# Tuning a Minibinder Against a VOC Domain-Containing Protein

The target, a VOC domain-containing protein: MTAILDHIGLNVSDLELSLNFYCTHFGFSERKRFKASDSQDGLLGLNGVNAQIAFLENDGISLELKEYSSPPNTNVNPSSSIHDVGLAHLCFQIENIDDWYSTLSGDIEFISSPLPVASGAKIANLRDPDGNIIELVERP

The starting binder, 90 residues long: GERAFRFSGRSFLGLPWRMMLRMRLDARRLARGEISMSEEEIRREYEEAEAELRRSASGLSEEELEARLASLRRSYERALAAKAEADRRR

A model of the two together, with the target as the first chain:
Amino acid sequence: MTAILDHIGLNVSDLELSLNFYCTHFGFSERKRFKASDSQDGLLGLNGVNAQIAFLENDGISLELKEYSSPPNTNVNPSSSIHDVGLAHLCFQIENIDDWYSTLSGDIEFISSPLPVASGAKIANLRDPDGNIIELVERP
Amino acid sequence: GERAFRFSGRSFLGLPWRMMLRMRLDARRLARGEISMSEEEIRREYEEAEAELRRSASGLSEEELEARLASLRRSYERALAAKAEADRRR
Repeated sequence: MTAILDHIGLNVSDLELSLNFYCTHFGFSERKRFKASDSQDGLLGLNGVNAQIAFLENDGISLELKEYSSPPNTNVNPSSSIHDVGLAHLCFQIENIDDWYSTLSGDIEFISSPLPVASGAKIANLRDPDGNIIELVERP
Repeated sequence: GERAFRFSGRSFLGLPWRMMLRMRLDARRLARGEISMSEEEIRREYEEAEAELRRSASGLSEEELEARLASLRRSYERALAAKAEADRRR
């Protein structure tokens, strides 16, 4: 028996903002979109579900973005730290990481400018619209 | 490099989306105590984003525009909550 990673799920506060963010910057294409209703309450362990869901794909990787309008997300952690326990980040391999930083750092929160690491790669971490960590790596 | 993540020299997002991202960044920084903003400064940021969204609205249905305005209001509310939380910690 073999498990295959089917997708990664990410709850978001604004589906359109996150769709634009991931599709524009990280090469995803929206493949399907649908809604979940309170018929999903038992499945999710919630009451009064109303959510919009989009599946994005990039080169065999599937990302599920889900925005709940009900129950509302009332506890977003704006003080989250890169070392918090849990799913830590998505990592994207890119080219020209210094150009990425110089162009985008005014609007996108980078934790640091790109820095070299022992392997010879350059790395920078940034936050998506909801503060989730994204690691960028440029390999030699 | 011709691989998938090629950077271009232009902005990737239109101005209303960039302004919404800025509000989210400011709210996080407020909550972490890294910046200080008055309610008036937060309101001004929101009002500028709203005005730009409405200026950019040609080609949006009424439903699409209203959804984007609702999202913008939620970003504003998050920023106010972040300020209130930061003020309580002082």

The site combined a hydrophobic patch around target Leu17, Phe21 and Pro129 with the acidic residues Asp14, Glu67, Asp107, Glu109 and Asp130. The binder met it with its first helix, the preceding loop and part of its third helix.

All structures and outcomes here were computed, not measured, with changes in binding judged by how a structure prediction model scored each interface. Each round modified the working design, the best binder so far.

## The loop and the first helix

Round 1 tried F12L/R28K. Binder Phe12 rested on target Thr24 and Leu104, while binder Arg28 formed a salt bridge with target Glu109 and hydrogen-bonded to the Pro129 backbone. The variant scored far below the start. It could not be placed reliably, leaving unclear whether the missing aromatic ring or guanidinium group mattered more.

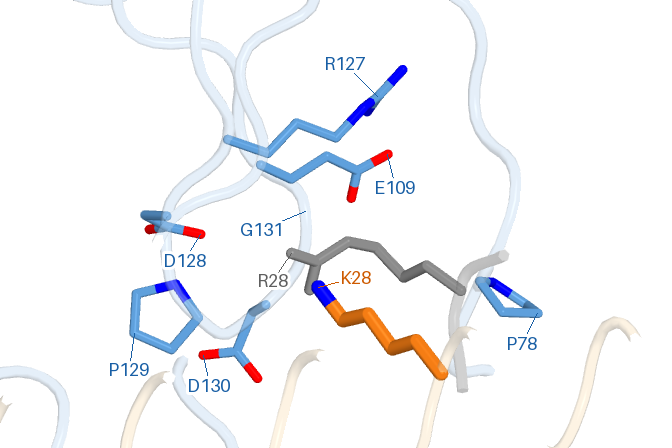
R28K near target Glu109, Arg127 and Pro129, with the old side chain gray, the new one orange and target residues blue. Dashes in these pictures mark polar contacts in a single prediction; a bond that most other predictions lack is treated as absent in the text.

In round 2, R3K/R24Y changed a loop residue with no stable partner and a helix arginine that engaged target Ser13, Leu17 and Asp130. The predicted effect was negative. Tyrosine kept the hydrogen bond to Ser13 but gave up the salt bridge to Asp130, a likely source of the penalty.

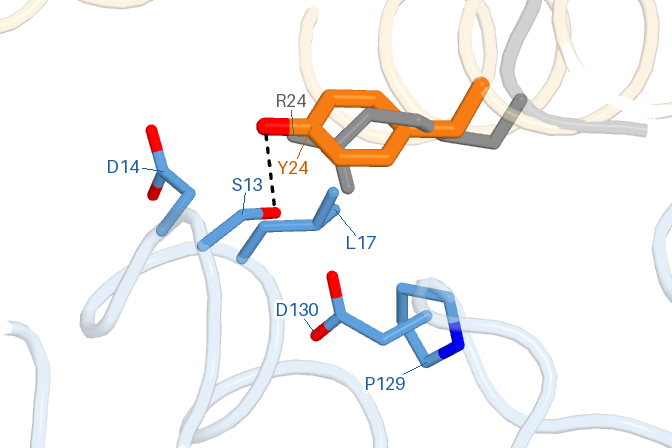
R24Y beside target Ser13, Leu17 and Asp130.

Round 3 introduced A31P where the first helix lay against target Pro78. It scored far below the working design and had no dependable binding pose. Proline lacks the backbone hydrogen that a helix uses for bonding, so it probably distorted this segment.

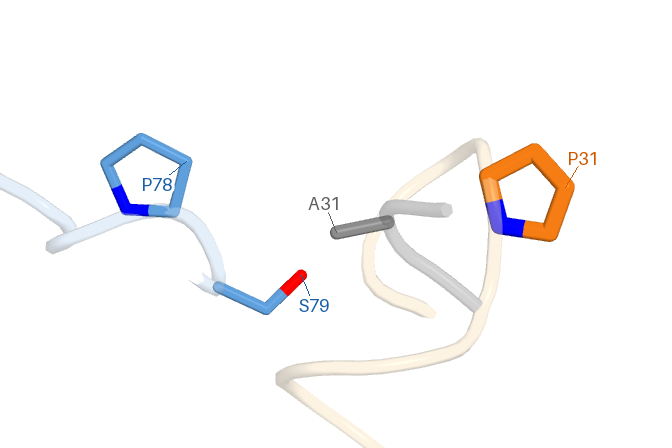
A31P next to target Pro78 and Ser79.

## The flanks of the interface

Round 4 combined F7L/R78Q. The binder's loop residue Phe7 sat on target Trp100, and its third-helix Arg78 grazed target Ser13 and Val76. The predicted effect was positive, and both substitutions entered the working design. The leucine had no lasting contact and the glutamine remained peripheral, but binder Leu25 now reached target Ile108, and binder Arg74 met target Asp14. These indirect gains may explain the result, though neither substitution can be credited alone.

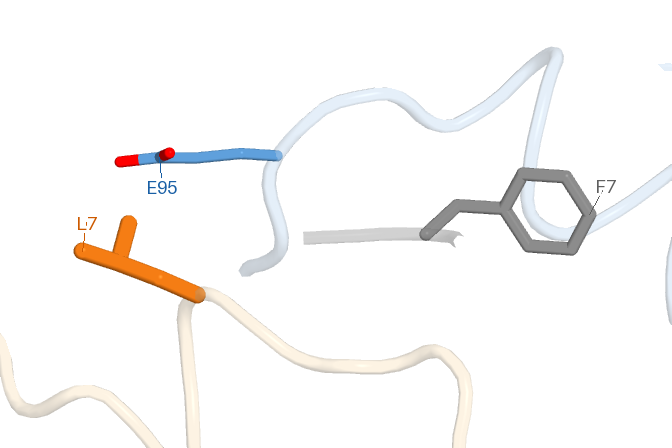
F7L with target Glu95, the old binder overlaid on the new pose.

Round 5 tested L13H/R32M. Binder Leu13 lay against target Asn20, Thr24 and His25; binder Arg32 touched target Ser79 and paired with Glu109. This variant scored below the working design. The pose shifted, histidine found no steady partner, and methionine settled on target Pro78. Losing either the loop's packing or the salt bridge could have been responsible.

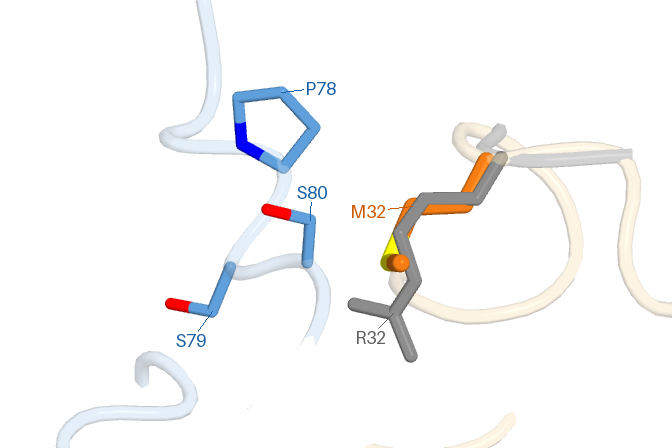
R32M near target Pro78 and Ser79, the old binder overlaid on the new pose.

A31H/R32L, in round 6, replaced that same arginine and the alanine facing target Pro78. The predicted effect was strongly negative. Histidine only brushed target Asn77 and Ser79, leucine could not pair with Glu109, and binder Arg28 switched its hydrogen bond from the target backbone at Pro129 to Pro78. Added bulk and lost charge plausibly unsettled this end of the helix.

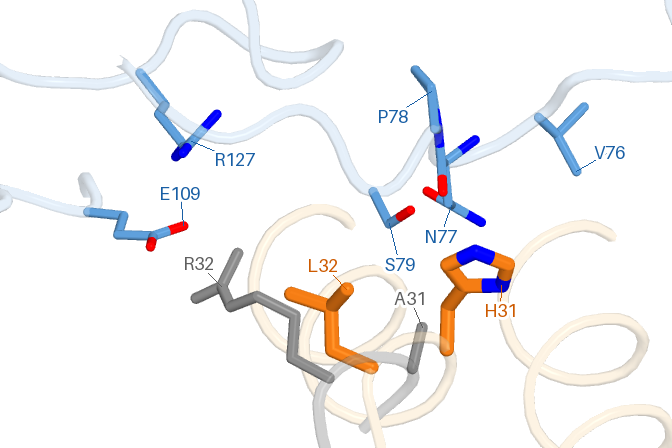
A31H/R32L among target Asn77, Pro78, Ser79 and Glu109.

Round 7 made the single substitution Q78E, at a glutamine just within reach of target Ser13 and Val76. It scored far below the working design. Glutamate still grazed Ser13, but both packing contacts gained in round 4 disappeared. Since the two side chains have similar shapes, repulsion from the acidic site was the likely cause.

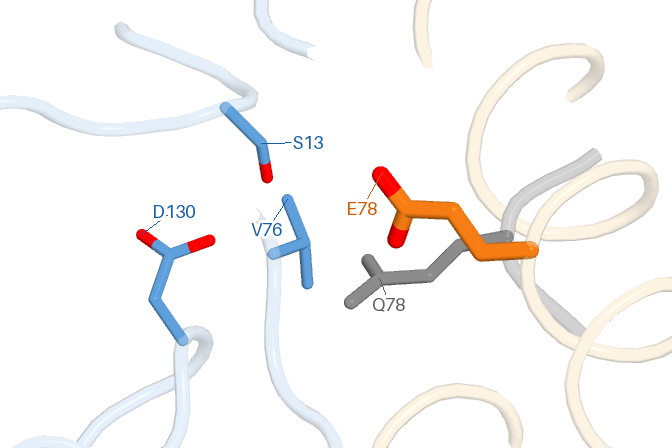
Q78E with target Ser13, Val76 and Asp130.

## The hydrophobic patch and its surroundings

Round 8 brought L25H/R74Q. Binder Leu25 covered target Ile108 and Glu109, and binder Arg74 by now formed a salt bridge with target Asp14. The predicted effect was negative. Histidine lost Ile108, while glutamine traded the salt bridge for a hydrogen bond to the target's Ser13 backbone. Either loss may have contributed.

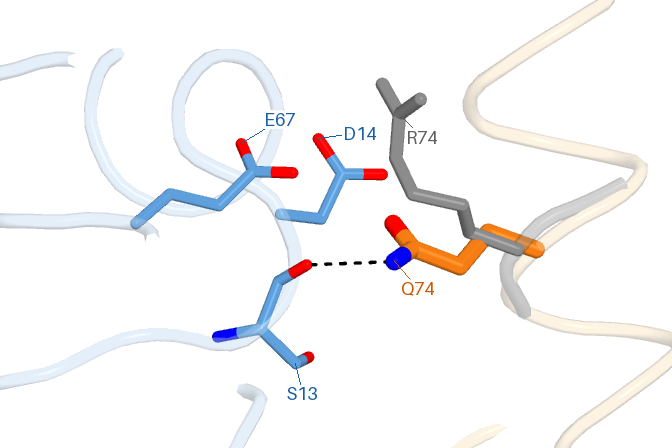
R74Q beside target Ser13, Asp14 and Glu67.

In round 9, M20Y/L25E altered a methionine that skimmed target Leu17 and the leucine over target Ile108 and Glu109. The pair scored far below the working design, with no trustworthy pose. A carboxylate would probably sit poorly between a hydrophobic residue and another acid, although the tyrosine's role was not separated.

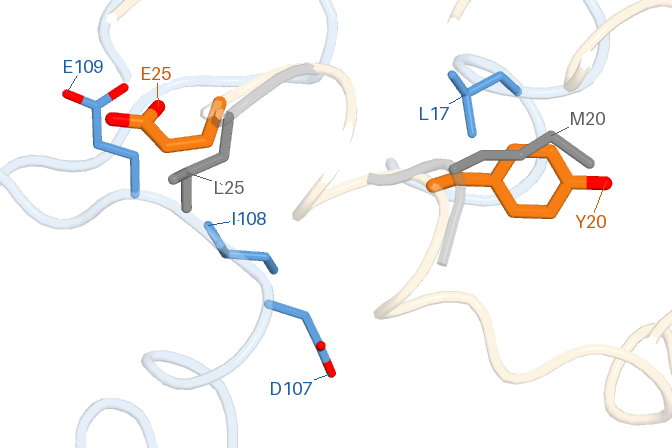
M20Y/L25E near target Leu17, Ile108 and Glu109, the variant overlaid on the earlier pose.

Round 10 applied F5Y/L13K to the loop, where binder Phe5 had no regular partner and binder Leu13 contacted target Asn20, Thr24 and His25. A large negative effect was predicted. In a shifted pose, tyrosine reached target Glu30, lysine made no stable contact, and binder Arg74 lost target Asp14. As in round 5, a polar replacement for the leucine seemed to loosen the loop's hold.

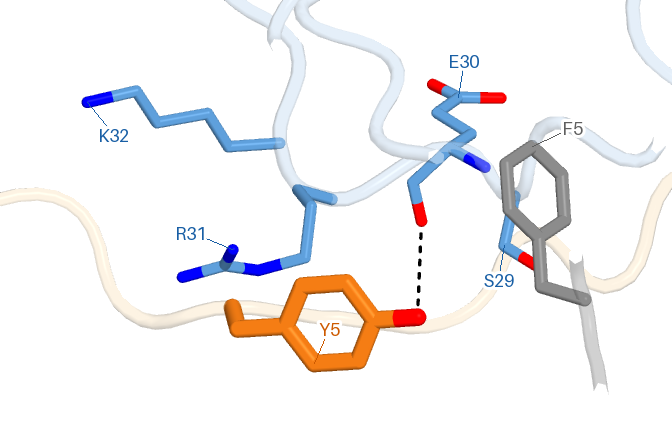
F5Y near target Glu30 and Arg31, the old binder overlaid on the new pose.

Round 11 paired L21I/Q78R. Binder Leu21 nestled among target Leu17, Phe21, Ile108 and Pro129, while binder Gln78 lightly touched target Ser13 and Val76. The result scored below the working design. Arginine gained a hydrogen bond to Ser13, but isoleucine lost Ile108 and Pro129, suggesting that branching closer to the backbone fitted this patch less well.

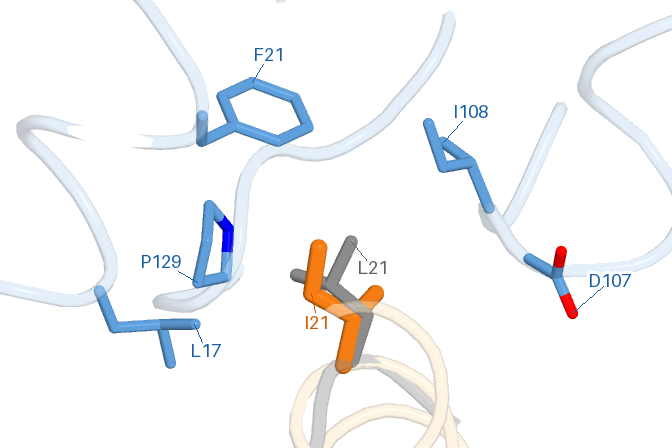
L21I among target Leu17, Phe21, Ile108 and Pro129.

L13A/R24Y followed in round 12, replacing the leucine on target Asn20, Thr24 and His25 and the arginine paired with target Asp130. The predicted effect was strongly negative, and the binder's placement became uncertain. R24Y had accompanied a milder drop in round 2, so shortening the leucine probably added harm, though the backgrounds differed.

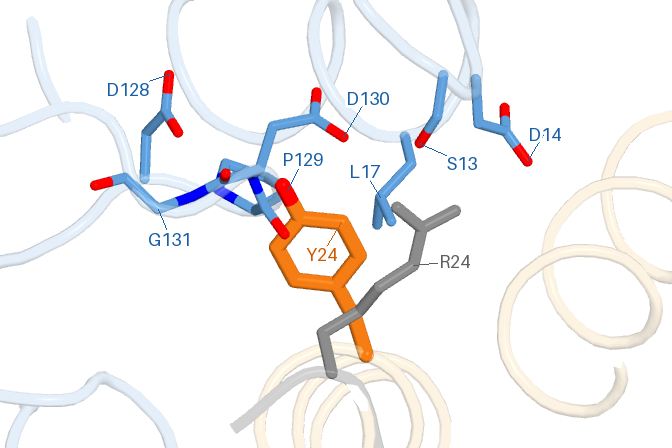
R24Y near target Ser13, Leu17 and Asp130, the variant overlaid on the earlier pose.

## The third helix

Round 13 tested R74K at the arginine that paired with target Asp14. It scored above the working design and was carried forward. Lysine still lay against Asp14 but formed its salt bridge with target Glu67. The shorter cation may have fitted better between the two acids.

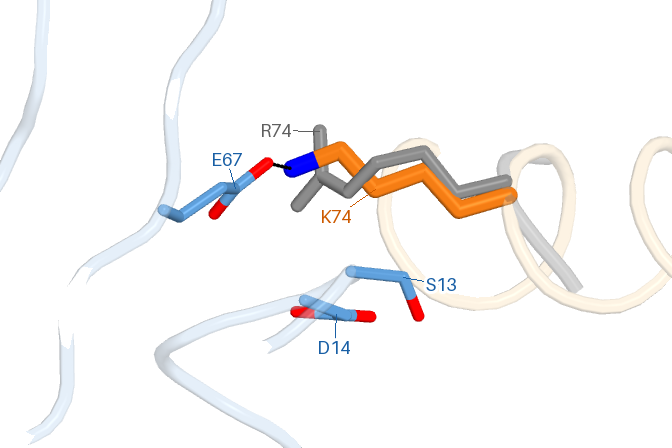
R74K with target Ser13, Asp14 and Glu67.

Round 14 made E45Q/Q78R. Binder Glu45, in the second helix, had no consistent target contact, and binder Gln78 skirted target Ser13 and Val76. The predicted effect was positive, so both were kept. The restored arginine rested on Ser13, while the new glutamine remained unengaged. Both substitutions made the binder more positive, which may have suited the acidic site, but the contacts alone explained little.

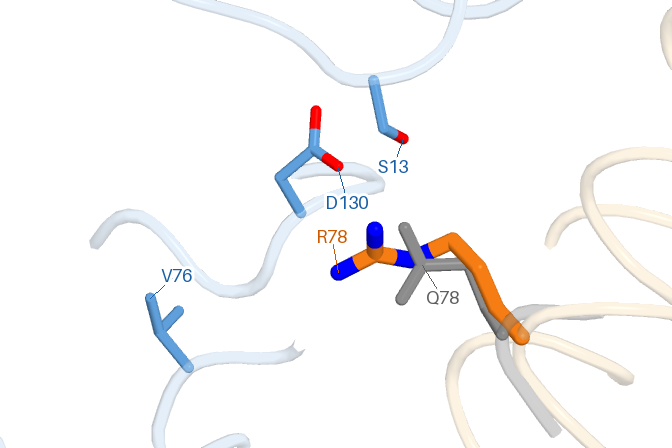
Q78R beside target Ser13, Val76 and Asp130.

In round 15, E85V replaced a third-helix glutamate that lacked a steady partner. The variant scored about level with the working design and was not adopted. Valine only grazed target Pro78, apparently too lightly to matter.

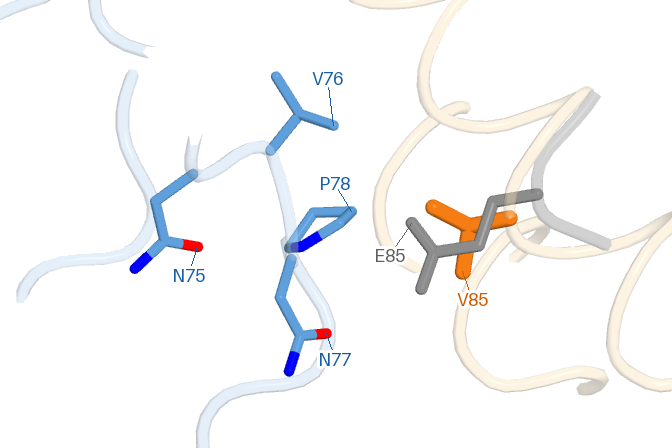
E85V near target Val76, Asn77 and Pro78.

## The first helix's charged face

Round 16 tried R18Y/R28K, at arginines that formed salt bridges with target Asp107 and Glu109, respectively. It scored far below the working design. Tyrosine lay against target His25, Leu104 and Asp107 without the charge pair, and lysine kept Glu109 but lost target Arg127, Pro129 and Gly131. The pose shifted and loop contacts fell away. Together with round 1, this suggested that binder position 28 needed more than charge, although R28K was never tested alone.

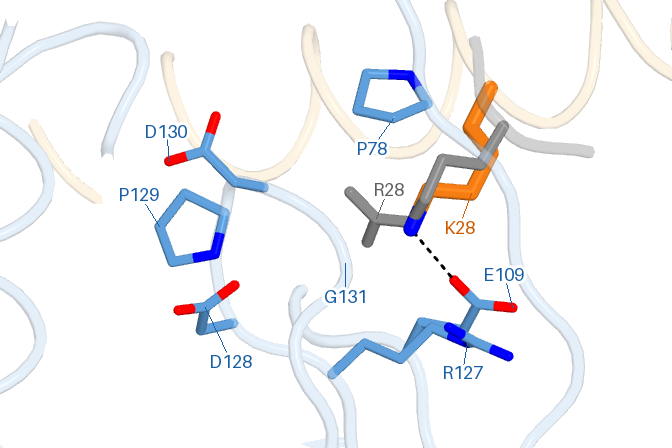
R28K with target Glu109, Arg127, Pro129 and Gly131.

## What this target wants from a binder

The best design came from round 14 and scored far above the start. It carried F7L/E45Q/R74K, with position 78 back at arginine.

Its sequence: GERAFRLSGRSFLGLPWRMMLRMRLDARRLARGEISMSEEEIRRQYEEAEAELRRSASGLSEEELEARLASLRKSYERALAAKAEADRRR

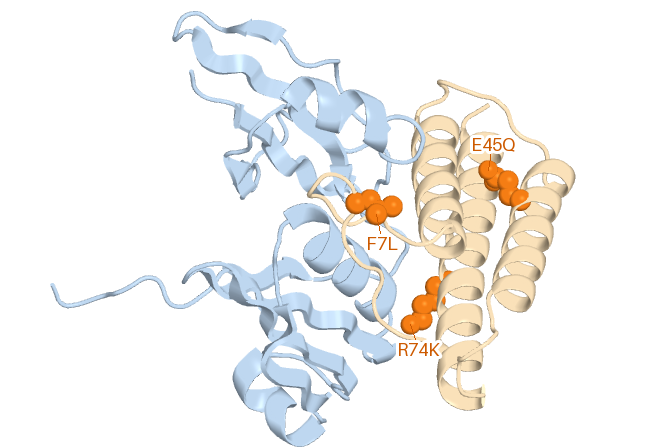
The whole final complex, with the target pale blue, the binder pale orange and side chains that differ from the start as orange spheres.

The predictions favored leucines at three binder positions: 13 against the target helix bearing Thr24, 21 in the patch around target Phe21, and 25 over target Ile108. Around them, they favored cations facing the target's acids: binder Arg18 with Asp107, Arg24 with Asp130, Arg28 and Arg32 with Glu109, and Lys74 between Asp14 and Glu67. A small alanine suited binder position 31, against target Pro78.

The clearest things to avoid, each isolated by a single substitution, were proline at binder position 31 and glutamate at 78. With less certainty, paired substitutions argued against making the three leucines polar, shortening or reshaping them, and replacing the salt-bridging arginines of the first helix.